The target is an anti-sigma factor antagonist from Leptospiraceae. Its binding site is mostly helical, with hydrophobic side chains bordered by polar and charged ones.

Target sequence: MKIKVTTKNDVHIIKIEGPIKAGNEFELGQKIEEYISKGDVPKFIIDLKKVPFINSAGLGMFLNIYKHIDGLKGRMVFTNLNSDIENLMEITKLASIFEIYKTLEEALESFEY

The starting design is an 88-residue minibinder: SGTAAEDAAETEEIGKVEYKDAASLRKAMGRMIKILKRRVKKVKKNKEMLKMFVKALEDLAEDPDASEKYLRMGLQQLIDLFNDFLKN

Predicted starting complex, target first:
Amino acid sequence: MKIKVTTKNDVHIIKIEGPIKAGNEFELGQKIEEYISKGDVPKFIIDLKKVPFINSAGLGMFLNIYKHIDGLKGRMVFTNLNSDIENLMEITKLASIFEIYKTLEEALESFEY
Amino acid sequence: SGTAAEDAAETEEIGKVEYKDAASLRKAMGRMIKILKRRVKKVKKNKEMLKMFVKALEDLAEDPDASEKYLRMGLQQLIDLFNDFLKN
């Protein structure tokens, strides 16, 4: 799994390449936690464009991070989900909890003042 | 009848079956949900997250309008929850 982080106007864009599953989700979570520790109100875009698959372990990791960020009055949003990941979020009811945007551009616009 | 080894064996048997209709998928989901509810009561780590996922998938299994595609996905997620969090 490859993780690239770009920061734009205090928004951390986390670009992930490869599957998110039991065994590698911890590394991703630790990476995101490092950025939470660095700053003020945490703002993240999780770009899933190159993620073919997430299982429940990966979703659980994101939910735990979401709760942490929400407790700090921050925002974490998702973008570029494939149809399998969209369906997974629907059946687990995470689509009603997570903010999901179709494109990176729409996700960035959601952080406009 | 409710031991960790028995639950693991039943989960494996459920995962080996090819389910041909919504009724058989719902029945298999019900079997997995019973296993998961017993196992989740005994864990200390991730308990609330696991309860939330099990509840969501239980609601899916009870939704009369759920598609076979969603029921297949739901059954696989119940099996994955057991194997990823509850097997040991």

The binder's third helix lies against target residues including L59, G60, L63, T92, K93 and L94. Its fourth runs past the target's N55, S56, A57, N87, L88 and I91. Every structure and binding outcome here is computed, not measured. Each step makes replacements in the baseline, the best binder so far, and is compared with it.

## Step 1: position 85

Problem: What does F to L at position 85, late in helix 4, do?

Solution: It is expected to reduce affinity sharply. The binder's F85 rests on the target's A57, but with leucine no reliable complex emerges. A broad ring may cover this small side chain better than a branched one can.

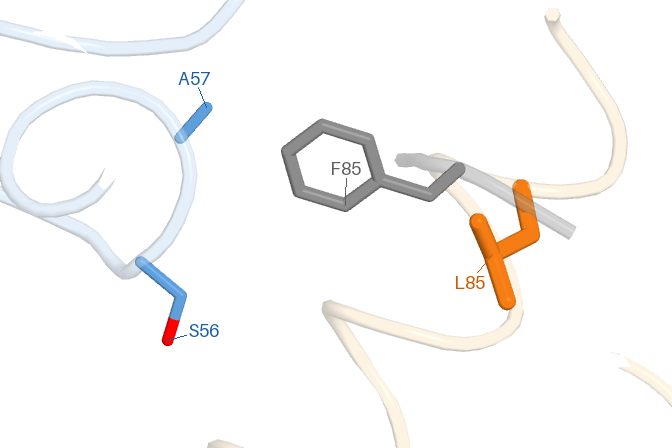
F to L at position 85, overlaid on the earlier pose near S56 and A57, with the old side chain gray, the new orange and target residues blue. In every panel, a dashed line is a polar contact in that particular model; some don't hold up in repeat predictions, and the text doesn't count them.

## Step 2: positions 59 and 73

Problem: How does D to E at position 59 fare alongside M to R at position 73?

Solution: The calculation strongly disfavors the pair. In the baseline, D59 forms a salt bridge with the target's K93, and M73 lies against the target's N87 and L88. The variant has no dependable pose. Placing a charge beside L88 could be costly, but neither replacement can be blamed individually.

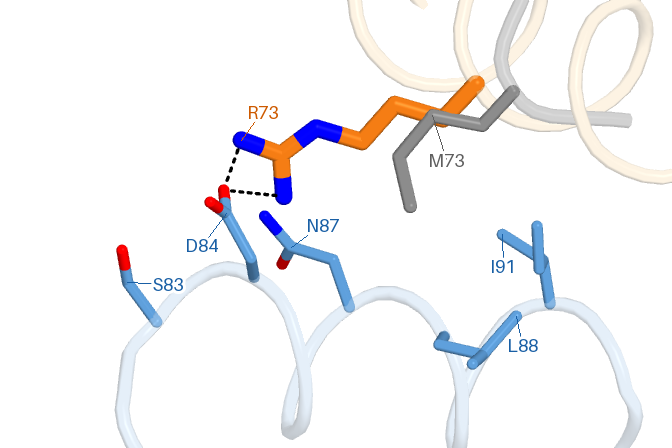
M to R at position 73, with target D84, N87, L88 and I91.

## Step 3: positions 53 and 70

Problem: What follows from F to L at position 53 with Y to F at position 70?

Solution: The variant comes out behind in the prediction. The binder's F53 spans target L59, G60, T92 and L94, whereas leucine keeps only T92. F70 still touches target N87 and I91 but lacks the hydroxyl that bonded to N87. Either loss could matter, despite a new hydrogen bond from binder N46 to target N64.

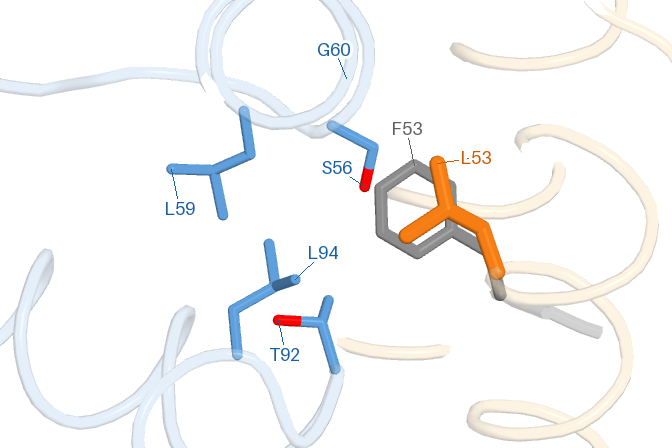
F to L at position 53, with target L59, G60, T92 and L94.

## Step 4: positions 60 and 69

Problem: What about L to W at position 60 and K to L at position 69?

Solution: Predicted affinity falls steeply. The binder's L60 sits against target I91, and its K69 only grazes target N87. The variant cannot be placed with confidence. Tryptophan may be too bulky here, though the two effects cannot be separated.

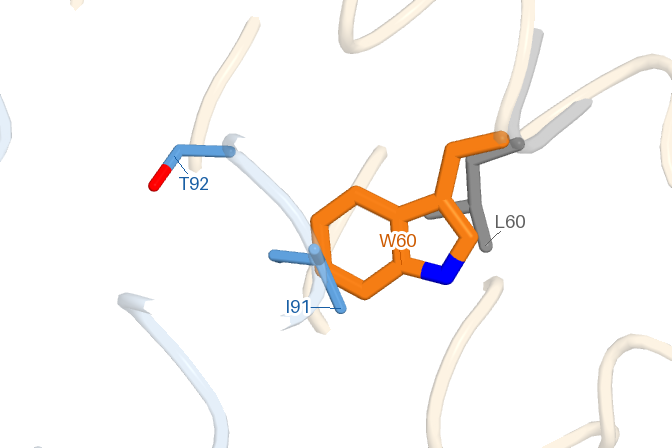
L to W at position 60, overlaid on the earlier pose beside target I91 and T92.

## Step 5: position 65

Problem: What does D to N at position 65, in a binder loop, change?

Solution: It is expected to enhance affinity, and N65 joins the baseline. The replacement removes a negative charge, but neither residue touches the target consistently, so the contacts do not explain the gain.

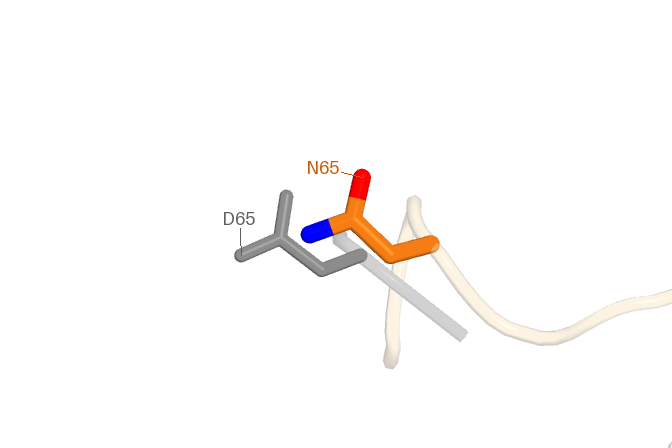
D to N at position 65, with no target residue near enough to draw.

## Step 6: position 84

Problem: How does D to N at position 84, on helix 4, turn out?

Solution: The calculation disfavors it. Both residues touch target A57, but only aspartate hydrogen-bonds to target N55. The charged carboxylate is probably a better acceptor here than a neutral amide.

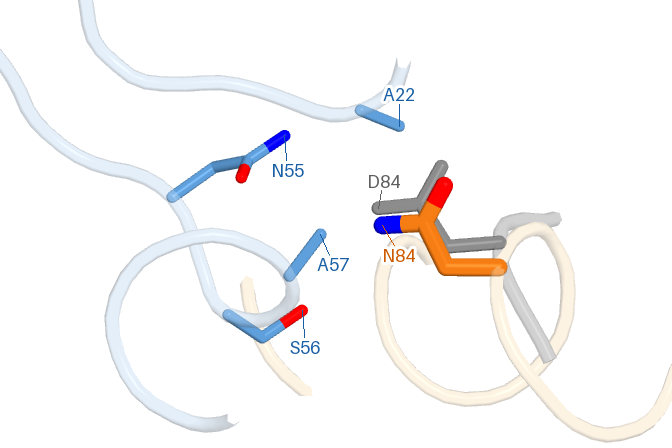
D to N at position 84, with target A22, N55, S56 and A57.

## Step 7: positions 59 and 70

Problem: What happens when D to E at position 59 accompanies Y to G at position 70?

Solution: The pair is expected to reduce affinity. The binder's salt bridge to target K93 fades to a faint touch. Glycine gives up tyrosine's contacts with target N87 and only brushes I91, and it also tends to destabilize helices. Both replacements may contribute.

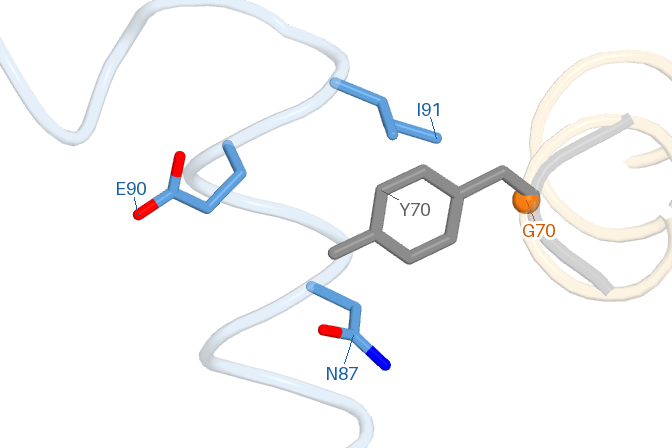
Y to G at position 70, with target N87, E90 and I91.

## Step 8: position 70

Problem: Where does Y to W at position 70 leave the design?

Solution: It comes out far behind in the prediction. Tryptophan still lies against target N87 and I91, and binder Q77 gains contact with target N55, but the hydrogen bond to N87 disappears. A larger ring may suit this partly polar spot poorly, though the contacts hardly explain so large a drop.

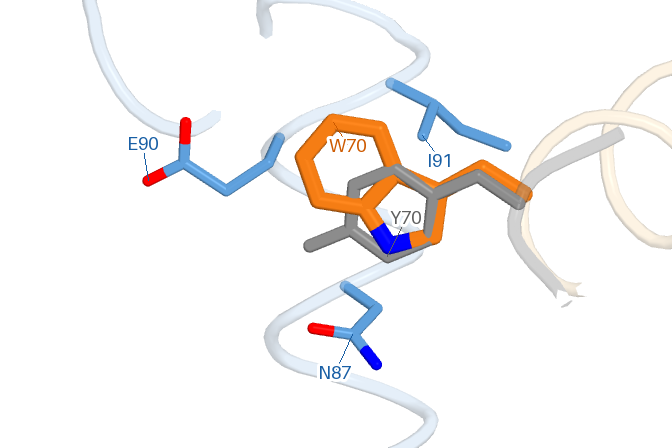
Y to W at position 70, with target N87, E90 and I91.

## Step 9: position 73

Problem: What is the effect of M to I at position 73, on helix 4?

Solution: It is expected to reduce affinity greatly. Methionine reaches target N87 and L88, while isoleucine meets I91 instead. Shorter and branched near the backbone, it probably cannot follow methionine's path.

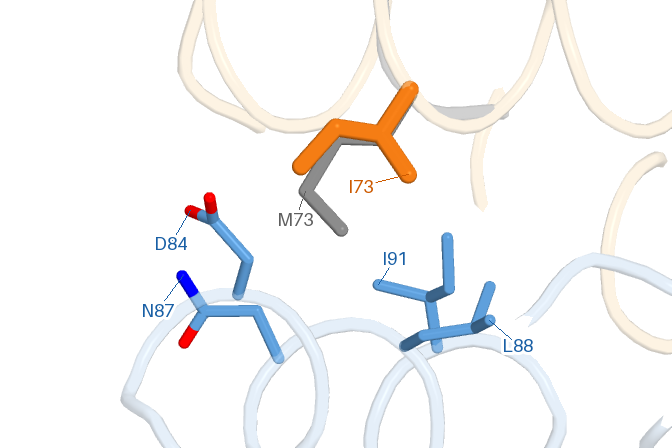
M to I at position 73, with target D84, N87, L88 and I91.

## Step 10: positions 77 and 85

Problem: How do Q to V at position 77 and F to Y at position 85 fare together?

Solution: The calculation favors them, and both enter the baseline. Valine loses glutamine's hydrogen bonds to target S56 and only skims S56, L88 and T92. Tyrosine keeps the ring on target A57.

Elsewhere, the binder's D84 and the backbone of its D80 now bond to S56, and its N46 bonds to target N64, while its L57 eases off target I91. The smaller valine may let helix 4 settle differently around S56, but this step cannot apportion credit.

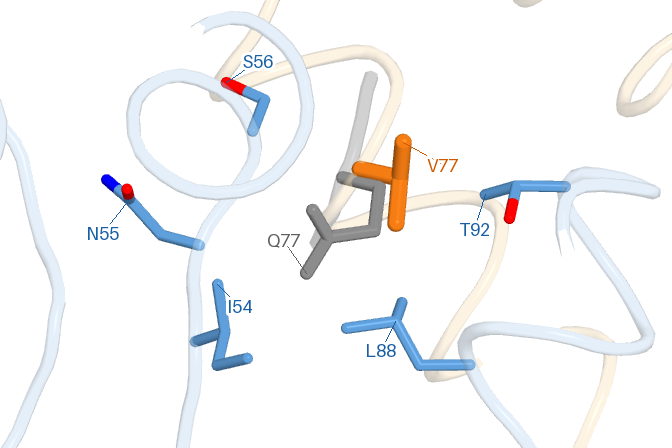
Q to V at position 77, with target S56, L88 and T92.

## Step 11: position 57

Problem: What comes of L to Y at position 57, on helix 3?

Solution: The calculation strongly disfavors it. The binder's L57 lightly touches target I91 and T92, and with tyrosine no trustworthy pose is found. Light contact may not mean there is room for a ring.

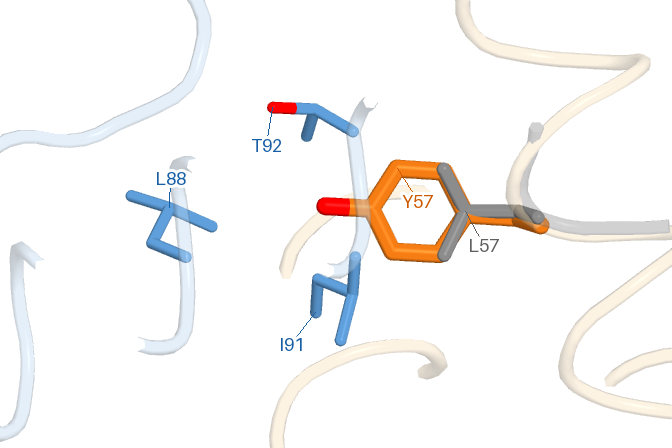
L to Y at position 57, with target L88, I91 and T92.

## Step 12: position 70

Problem: How does Y to K at position 70 compare?

Solution: Lysine comes out ahead in the prediction and is carried forward. It gives up tyrosine's contacts with target N87, keeps I91 and forms a salt bridge with target E90. Binder L57 also settles against target T92. Lysine plausibly suits this boundary because its carbon chain covers a hydrophobic neighbor while its tip reaches an acid.

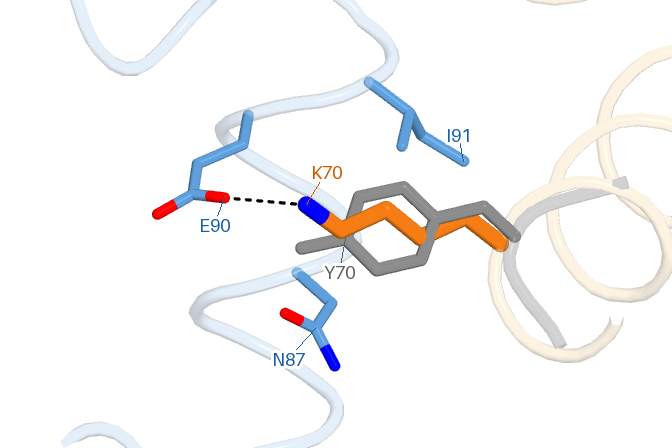
Y to K at position 70, with target N87, E90 and I91.

## Step 13: positions 59 and 81

Problem: What results from D to E at position 59 with L to N at position 81?

Solution: Affinity is expected to decline. E59 retains the salt bridge to target K93 but no longer nestles against it. N81 hydrogen-bonds to target S56, replacing leucine's packing and backbone bond there. Binder N46, M52 and L57 also lose their contacts with target N64, L63 and T92, respectively. The interface seems looser, and either replacement could be responsible.

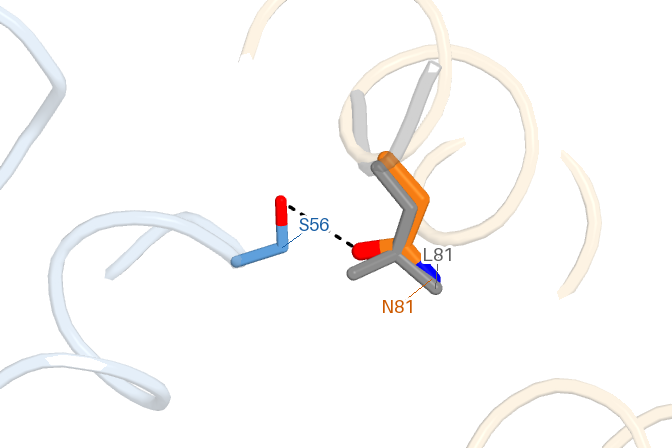
L to N at position 81, with target S56.

## Step 14: position 73

Problem: What does M to H at position 73 do?

Solution: The design falls behind in the prediction. Methionine lies along target D84, N87 and L88, whereas histidine bonds to N87 and touches L88 and I91. Binder Y85 gains a bond to the backbone of target S56, but binder K69 loses its salt bridge to target D84, and the bond to target N64 goes too. A flexible, unbranched side chain seems the better fit.

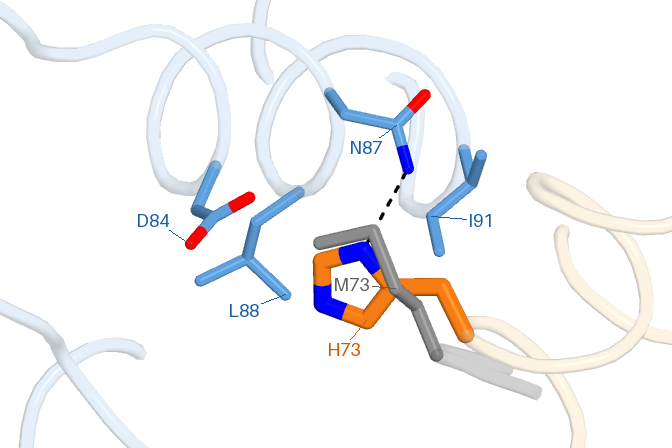
M to H at position 73, with target D84, N87, L88 and I91.

## Step 15: position 56

Problem: How does A to T at position 56, on helix 3, fare?

Solution: It is disfavored by the calculation. Both residues touch target T92 and K93. Binder M73 picks up target I91, but binder F53 loses target L59 and binder L57 loses T92. Threonine's extra bulk may nudge the helix away.

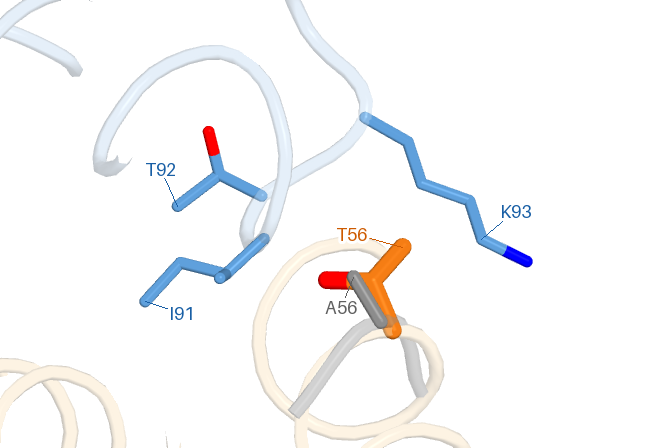
A to T at position 56, with target I91, T92 and K93.

## Step 16: position 85

Problem: What happens with Y to F at position 85?

Solution: Predicted affinity is essentially unchanged, and tyrosine stays. Phenylalanine keeps target A57 and adds S56, while binder N46 loses its bond to target N64. The hydroxyl appears dispensable, which suggests that valine at position 77 drove the gain in step 10, although the baseline has since changed.

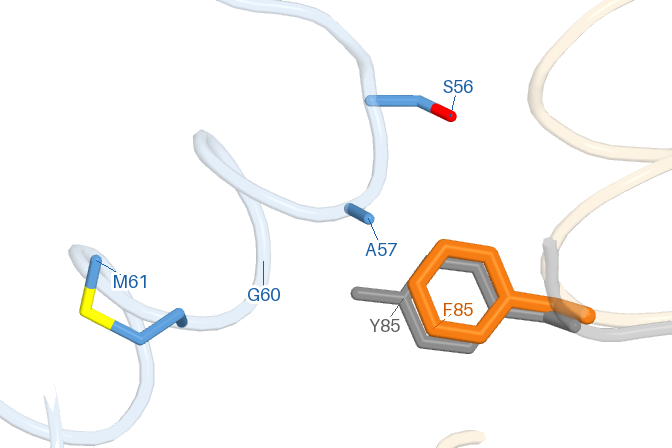
Y to F at position 85, with target S56, A57, G60 and M61.

## Step 17: position 80

Problem: What follows from D to Y at position 80, on helix 4?

Solution: It is expected to reduce affinity severely. The backbone bond to target S56 survives, the ring meets the target's F53 and N55, and binder M73 gains target I91. However, binder N46, M49 and F53 lose target N64, L63 and L59, respectively. Accommodating the ring may pull the binder out of position.

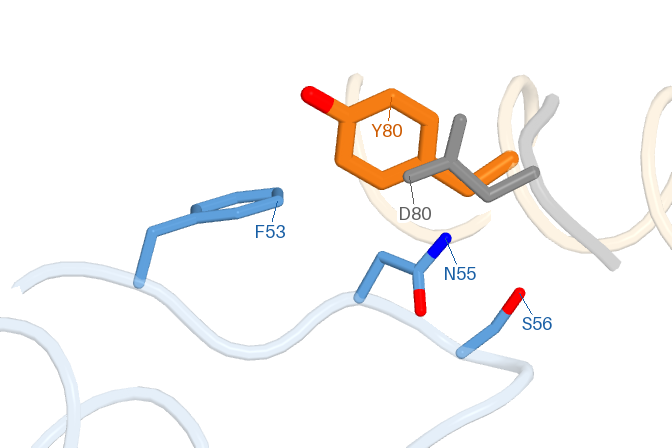
D to Y at position 80, with target F53, N55 and S56.

## What the target wants

The best design carries N65, K70, V77 and Y85. It comes out far ahead of the start in the prediction, with a confidently modelled interface.

Final sequence: SGTAAEDAAETEEIGKVEYKDAASLRKAMGRMIKILKRRVKKVKKNKEMLKMFVKALEDLAEDPNASEKKLRMGLQVLIDLFNDYLKN

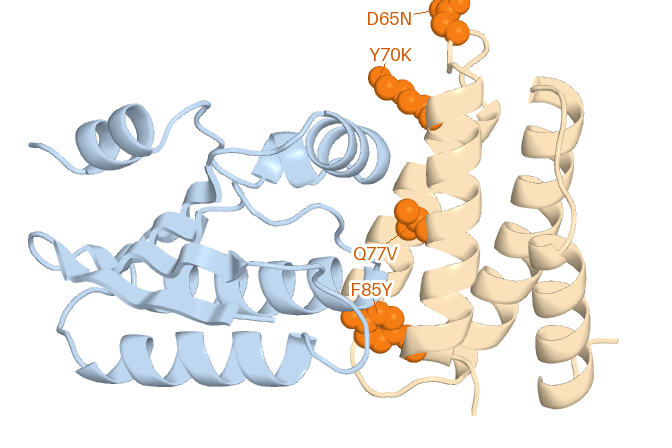
The final complex, with the target pale blue, the binder pale orange and side chains that differ from the start as orange spheres.

On the binder's helix 3, the predictions favor a hydrophobic face of M49, M52, F53, L57 and L60 across target L59, L63, I91, T92 and L94. They prefer a small alanine at position 56, and retain D59 opposite target K93, although glutamate there is never tested alone.

On helix 4, they favor lysine at 70 for target E90 and I91, and flexible methionine at 73 for target N87 and L88. Around target N55, S56 and A57, they favor aspartate at 84 and an aromatic ring at 85, with L81 retained and, more tentatively, a compact valine at 77. Neutral N65 is preferred for reasons the contacts do not reveal.

The predictions argue against large rings at binder positions 57, 70 and 80, and possibly 60, against branched or ring-shaped side chains at 73, and against leucine at 85.